Student: How does a binder cover a patch of greasy helical side chains while satisfying the charged and polar groups around it?

Tutor: That is the problem posed by this target, a response regulator from an unclassified Bradyrhizobium. All structures and binding effects here are computed, not measured.

Student: The target sequence is: MGQGTPIAPTNPLAGKRILIVEDEYFLADDLADEFRRLGADVIGPVSEVVEAQKALQLGRPIDAALLDINLRSEMIFPFARALRELDIFFIFTTGYDKTSIRPEFADVPLWEKPLDIRAFTEGVAELLKGR

The starting minibinder, 64 residues long, is: QRRRRRSREERIIRIRRRLARLAEIVERRGGSMNEEDREFIAFIIIVVQALRARLRRLLRAARQ

Predicted structure:
Amino acid sequence: MGQGTPIAPTNPLAGKRILIVEDEYFLADDLADEFRRLGADVIGPVSEVVEAQKALQLGRPIDAALLDINLRSEMIFPFARALRELDIFFIFTTGYDKTSIRPEFADVPLWEKPLDIRAFTEGVAELLKGR
Amino acid sequence: QRRRRRSREERIIRIRRRLARLAEIVERRGGSMNEEDREFIAFIIIVVQALRARLRRLLRAARQ
């Protein structure tokens, strides 16, 4: 039937907690809906770094964080460093200007807006396999 | 193969060790604080607060 196409897991993000840091309201809402459809427990979405910090202060596991580097806050980079120190996987999303990525984050997955929501969330699910 | 999940006790020990190491780092840098250290301090505060919260949850769960 489906020619060589593997059947994707029904809930590839079941048991995963995904923090979304994104200030574009409709994008954040669409991302949250799609991650939930894939089985994730969405933390947030939150539109500011201080709210993301409060999520860390709850002490619950976070399996991945999605960080919009275009947030108006210099705190996004100390926050990203903290996620790395805490062994929390994260990725960046960005508008068209990649030059704002600091060299220390050159190895972090980066997705350019506008996002194909399904492709993006499936890509995140794939990156989380085996974690 | 996936790693075995750490026990609650193992996670508590690891968190305490990490907090102790961070305290040493802050003590070592505190005598030479400058403007470029602002991001470093923010990073440290975020990590310490997160680790302390994890520790509180683990200790609370251990008593139940």
């Amino acid at each position: 039937m489906g020619q060589g196409t593997p059947i994707a897991p029904t809930n590839p993000l079941a048991g995963k907690r995904i923090l979304i840091v994104e200030d574009e309201y409709f994008l954040a809402d669409d991302l949250a809906d799609e991650f939930r459809r894939l089985g994730a427990d969405v933390i947030g979405p939150v539109s500011e770094v201080v709210e993301a910090q409060k999520a860390l202060q709850l002490g619950r596991p976070i399996d991945a964080a999605l960080l919009d580097i275009n947030l108006r806050s210099e705190m996004i980079f100390p926050f990203a460093r903290a996620l790395r120190e805490l062994d929390i996987f994260f990725i960046f999303t960005t508008g068209y200007d990649k030059t704002s990525i600091r060299p220390e984050f050159a190895d972090v997955p980066l997705w350019e807006k506008p996002l194909d929501i399904r492709a993006f969330t499936e890509g995140v699910a794939e990156l989380l396999k085996g974690r | 193969q996936r790693r075995r999940r750490r026990s609650r006790e193992e996670r508590i020990i690891r968190i305490r060790r990490r907090l102790a190491r961070l305290a040493e780092i802050v003590e070592r840098r505190g005598g030479s604080m400058n403007e470029e250290d602002r991001e470093f301090i923010a990073f440290i505060i975020i990590v310490v607060q997160a680790l302390r919260a994890r520790l509180r949850r683990l200790l609370r769960a251990a008593r139940q």

How do they meet?

Tutor: The binder's second helix lies across the target's Met75, Pro78, Phe79, Ala82, Leu56 and Leu86, with Arg81, Arg102 and Glu85 nearby. Each mutant is compared with the parent sequence, meaning the best design so far.

Student: What does I45Q do to the binder?

Tutor: It ranks better and becomes the parent sequence. Neither isoleucine nor glutamine at this second-helix position keeps a lasting hold on the target, so the contacts don't explain the gain.

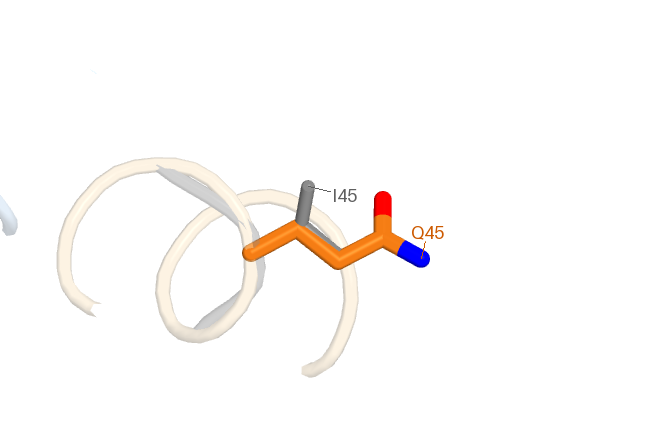
I45Q, with no target residue near enough to draw; close-ups show the old side chain in gray, the new in orange and target residues in blue. Throughout, dashed lines are the polar contacts of just the one model drawn; the text goes by what most predictions agree on, which may be fewer bonds.

Student: And E39L+F43Y+R57M?

Tutor: Predicted binding is much weaker. Leu39 still touches the target's Pro78 but cannot keep the glutamate's salt bridges to Arg81 and Arg102. Tyr43 trades the target's Arg81 and Glu85 for Gln53 and Phe79, and Met57 lets go of the target's loop. The binder shifts, and its Arg18 loses Glu85. The lost charge pairs are a plausible cause, though no substitution is isolated.

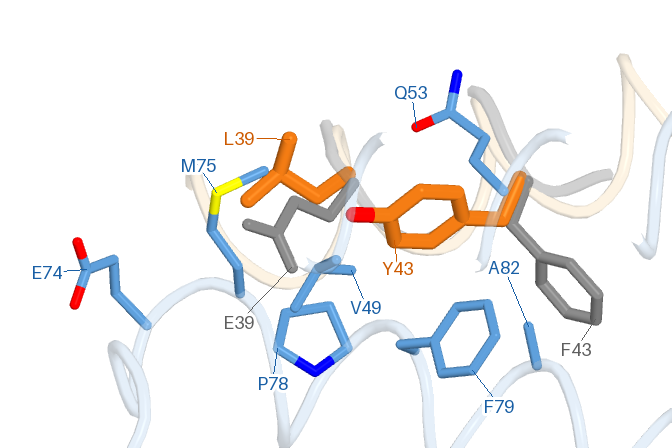
F43Y and E39L near the target's Gln53, Pro78 and Phe79, with the old binder overlaid on the new placement.

Student: What about R57Y?

Tutor: It ranks about the same, so the parent sequence stays. The binder's Arg57 lies against the target's Gly59 and the like-charged Arg60. Tyrosine removes that repulsion and touches only Arg60, with no evident net benefit.

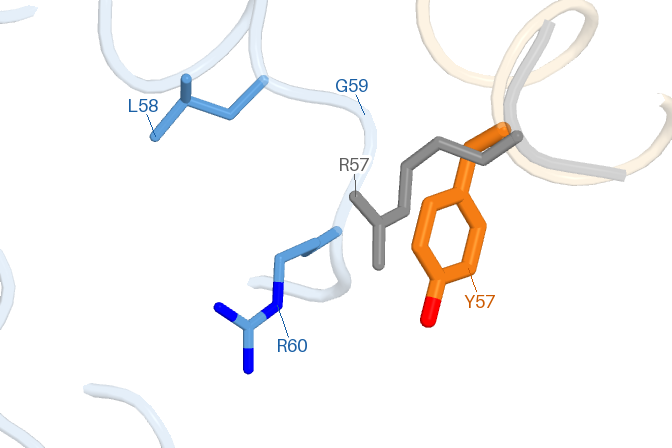
R57Y beside the target's Leu58, Gly59 and Arg60.

Student: How does R18K+F43A+A53G fare?

Tutor: The modelled interaction gets stronger, and all three substitutions join I45Q in the parent sequence. Lys18, on the first helix, keeps arginine's salt bridge and backbone hydrogen bond to the target's Glu85 and also nestles against it. Phe43 spans the target's Pro78, Arg81, Ala82 and Glu85, whereas alanine meets only Pro78. Gly53 merely grazes the target's Gln57, where alanine rests against it. Less bulk may let the helix settle better, but the credit belongs to the set.

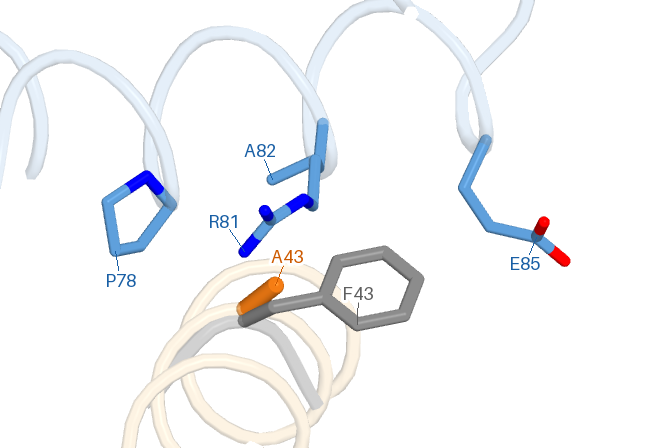
F43A facing the target's Pro78, Arg81, Ala82 and Glu85.

Student: What happens with R14E?

Tutor: It is predicted to be harmless, with no gain to carry forward. Neither side chain at this first-helix position engages the target steadily, which probably explains why reversing the charge is tolerated.

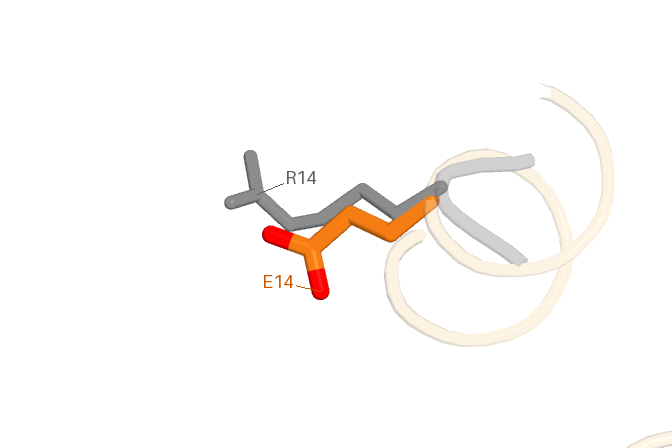
R14E, with no target residue close enough to appear.

Student: And A43L?

Tutor: It is a poorer predicted binder. Leucine reaches beyond the target's Pro78 to Gln53, Met75, Phe79 and Ala82, but the binder moves. Its Glu39 loses Pro78 and Arg102, and its Lys18 swaps a salt bridge with the target's Glu85 for one with Asp87. Other charge pairs form too, yet the added bulk seems to displace a better arrangement.

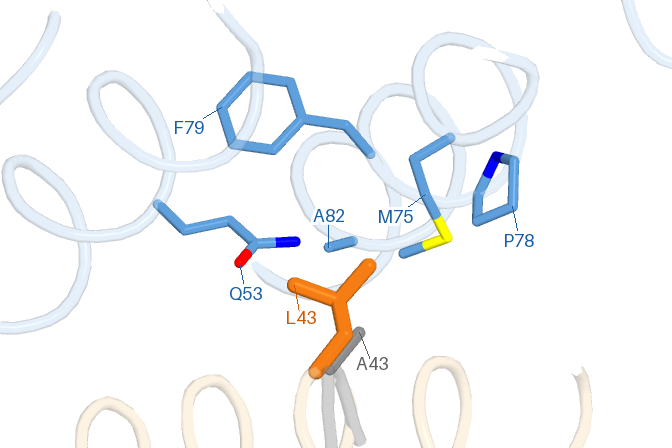
A43L among the target's Gln53, Met75, Pro78, Phe79 and Ala82, with the old binder superposed on the new placement.

Student: What of K18H+E39Y+I46L?

Tutor: It ranks far worse, and no reliable complex emerges, so I can only reason from the parent sequence. Mostly neutral histidine and tyrosine would give up the salt bridges on both helices. Leucine would reshape the side chain seated among the target's Gln53, Pro78, Phe79 and Ala82. Any of these could matter.

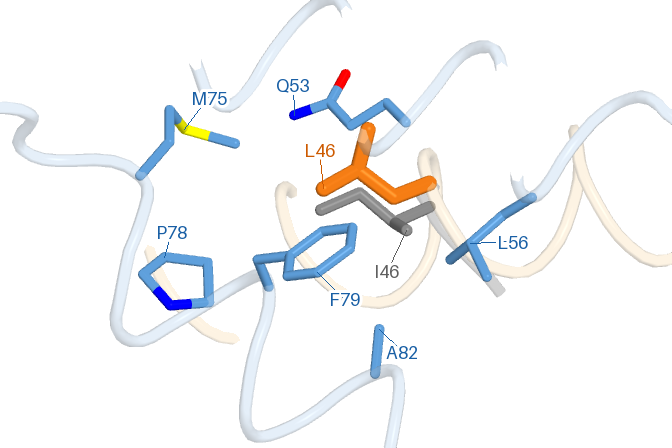
I46L near the target's Gln53, Pro78, Phe79 and Ala82, with the mutant laid onto the parent's placement.

Student: How about E39Q+A42L+A43L?

Tutor: Predicted binding is weaker. Neutral Gln39 loses the salt bridges, and Leu42 loses alanine's contact with the target's Met75 and Pro78. Leu43 again reaches the target's Phe79 as the binder slides and Lys18 turns to Asp87. This resembles A43L alone, so that substitution may account for much of it.

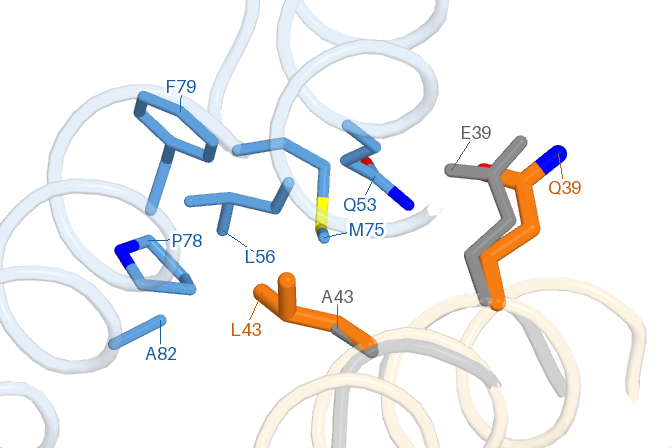
A43L and E39Q near the target's Gln53, Met75 and Phe79, with the old binder overlaid on the new placement.

Student: What does A43N+A50P+R54Y give?

Tutor: A much poorer predicted binder, docked in a different way. Asn43 hydrogen bonds to the target's Gln53, but Pro50 leaves alanine's place against Leu56 and Leu86 for Gln57, and Tyr54 loses arginine's contact with Gly59. Proline lacks the backbone hydrogen a helix needs, so it may distort the binding helix.

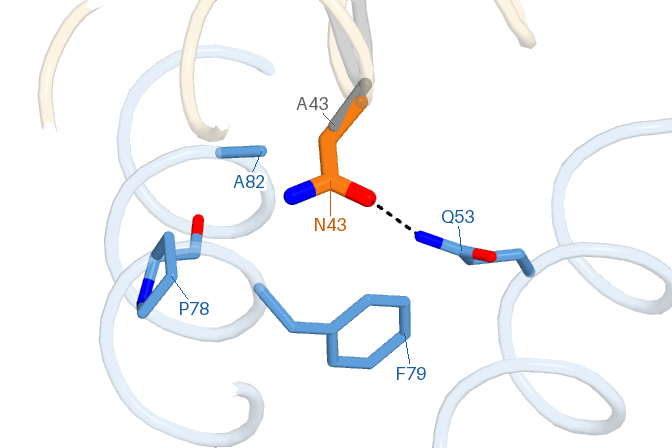
A43N beside the target's Gln53, Pro78, Phe79 and Ala82, with the old binder superposed on the new placement.

Student: And R54F by itself?

Tutor: It is predicted to be very harmful, leaving the binder without a credible docking position. The binder's Arg54 rests on the target's Gly59, a modest contact that hardly explains so large a loss. Perhaps this loop edge needs arginine's flexible reach and charge, which a rigid ring lacks.

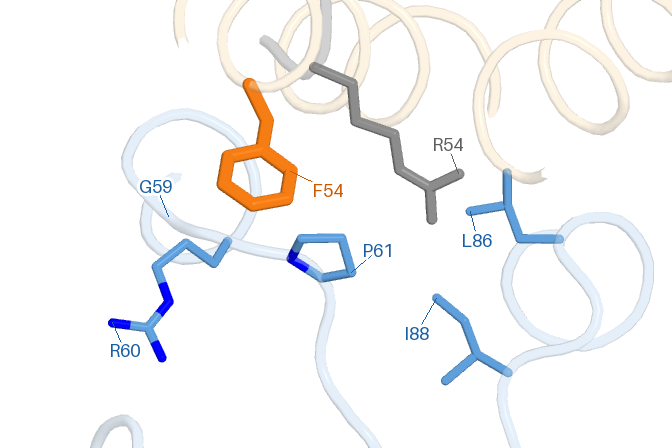
R54F near the target's Gly59, Arg60, Leu86 and Ile88.

Student: What follows from F40W+V47H+R54K?

Tutor: The modelled interaction gets far weaker, with no trustworthy structure. The binder's Phe40 only brushes the target's Arg81, but Val47 fits against Ala82, Glu85 and Leu86, where a larger, polar histidine may sit badly. Lys54 keeps the positive charge, though this combination cannot show whether it replaces arginine adequately.

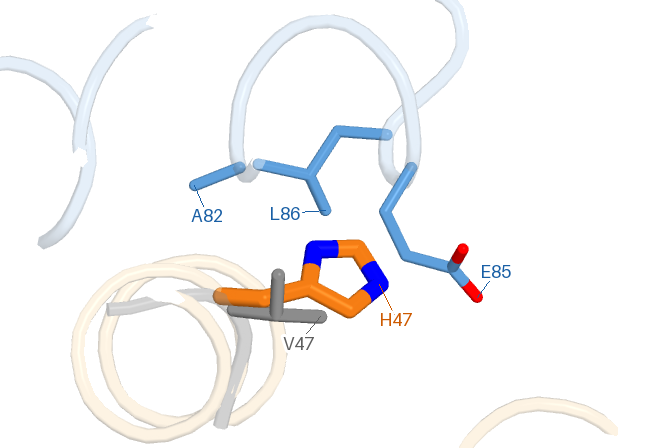
V47H by the target's Ala82, Glu85 and Leu86, with the mutant laid onto the parent's placement.

Student: And E39M+I46V+G53N?

Tutor: That ranks far worse, and its placement is uncertain. Methionine cannot pair with the target's arginines, valine shortens the binder's reach toward Phe79, and asparagine adds bulk near the target's Gln57. Their effects cannot be separated.

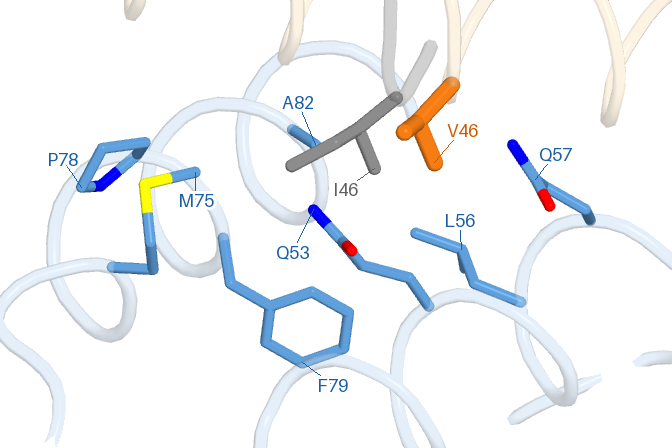
I46V near the target's Gln53, Pro78, Phe79 and Ala82.

Student: How does E39L+V47H+A50D compare?

Tutor: Predicted binding is far weaker, with no dependable arrangement. Besides removing the Glu39 salt bridges and putting histidine in Val47's largely nonpolar seat, it places a carboxylate where Ala50 meets the target's Leu56 and Leu86. Burying a charge against leucines is usually costly.

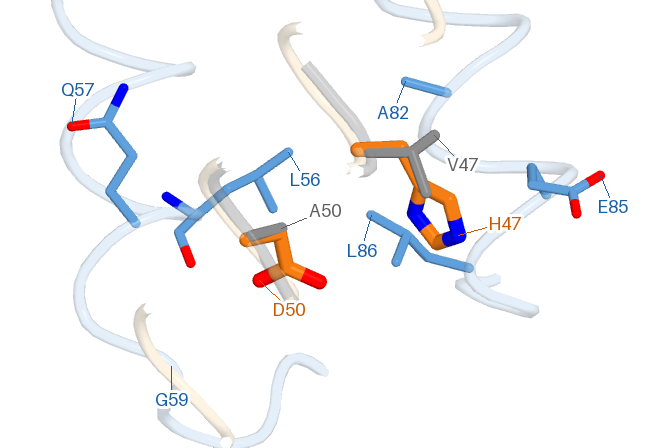
V47H and A50D near the target's Leu56, Ala82 and Leu86, with the mutant overlaid on the parent's placement.

Student: What about A42S?

Tutor: The ranking is essentially unchanged, and alanine stays. Serine keeps contact with the target's Met75 while losing Pro78, so a small polar group appears acceptable here.

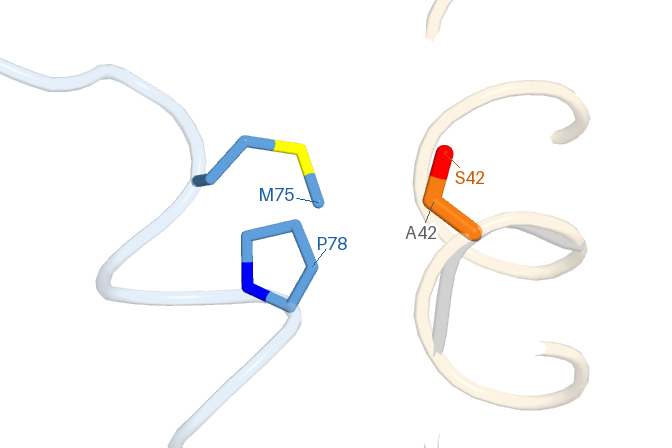
A42S next to the target's Met75 and Pro78.

Student: And A43W+L51F+R54G?

Tutor: This mutant ranks much worse. Trp43 extends from the target's Pro78 to Arg81 and Glu85, but Phe51 loses leucine's contact with the target's Leu86, and Gly54 scarcely reaches Gly59. New salt bridges from the binder's Arg6 and Arg14 do not compensate. Losing Arg54 is a suspect, given R54F, but remains unproven.

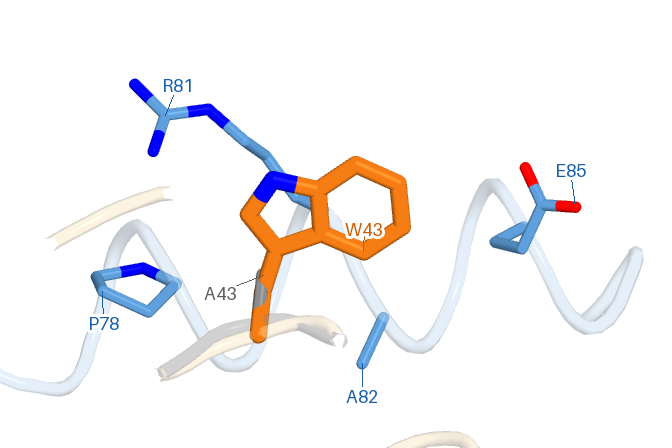
A43W against the target's Pro78, Arg81, Ala82 and Glu85.

Student: What does R56Q do?

Tutor: It is predicted to be harmless and is not kept. The binder's Arg56 only skims the target's Gln57, so little seems lost when glutamine drops that contact.

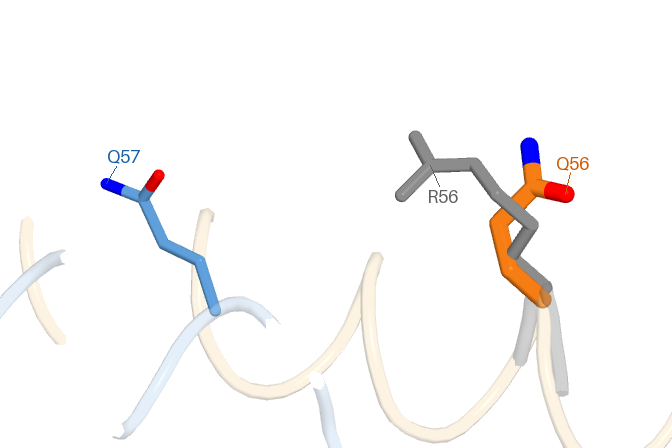
R56Q near the target's Gln57.

Student: And Q49A?

Tutor: Predicted binding holds steady, so the parent sequence stands. Alanine touches the target's Gln57 as glutamine does, suggesting that the binder's amide adds little here.

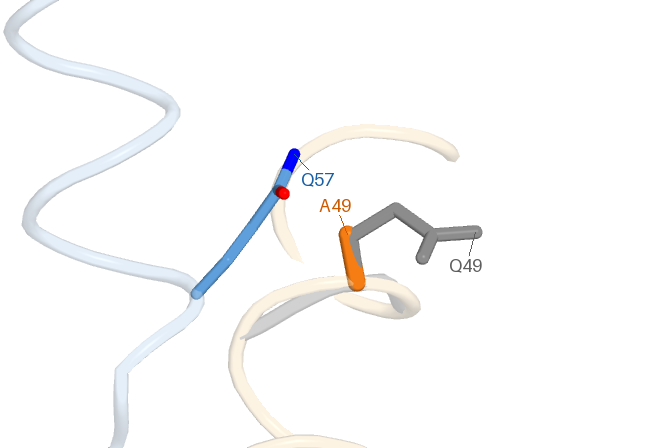
Q49A beside the target's Gln57.

Student: How does K18I+I46N+V47I turn out?

Tutor: It is a far poorer predicted binder, with no convincing complex. Ile18 cannot form a salt bridge with the target's Glu85, Asn46 brings a polar amide to Pro78 and Phe79, and Ile47 may crowd Ala82 and Leu86. Which matters most is unresolved.

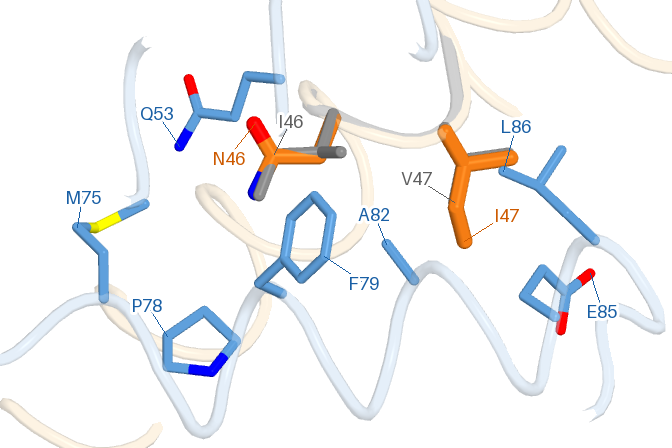
I46N and V47I near the target's Phe79, Ala82 and Leu86, with the mutant laid onto the parent's placement.

Student: Which design is best overall?

Tutor: The one carrying R18K+F43A+I45Q+A53G, which ranks far better than the start and has a confidently predicted interface. Its sequence is: QRRRRRSREERIIRIRRKLARLAEIVERRGGSMNEEDREFIAAIQIVVQALRGRLRRLLRAARQ

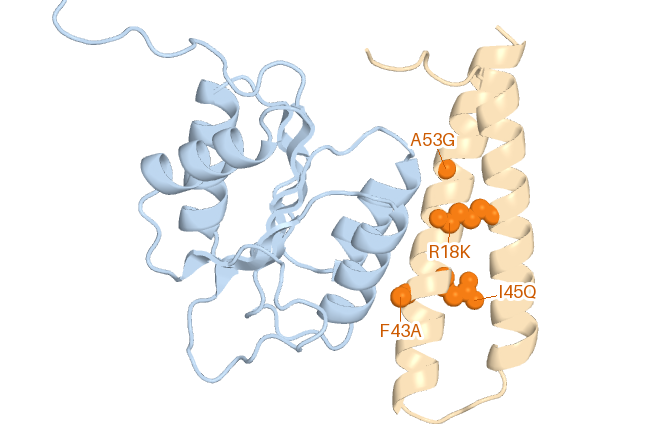
The whole final complex, with the target pale blue, the binder pale orange and side chains that differ from the start as orange spheres.

Student: So what does this target want from a binder?

Tutor: The predictions favor a helix with a compact nonpolar face. The binder's Ile46 covers the target's Pro78, Phe79 and Ala82, while its Val47, Ala50 and Leu51 gather around Leu86. At the edges, the binder's Lys18 pairs with Glu85, and its Glu39 with Arg81 and Arg102. Support for these comes from contacts and combined substitutions, so their individual worth is uncertain.

Single substitutions speak more clearly. They favor alanine over leucine at binder position 43, arginine over phenylalanine at 54, and glutamine over isoleucine at 45. Positions 14, 42, 49, 56 and 57 each tolerate the single substitution tried. The predictions argue against giving up the salt bridges or Arg54, putting charge, polar groups or proline into the nonpolar face, and adding bulk that displaces the helix, even when it touches more of the target.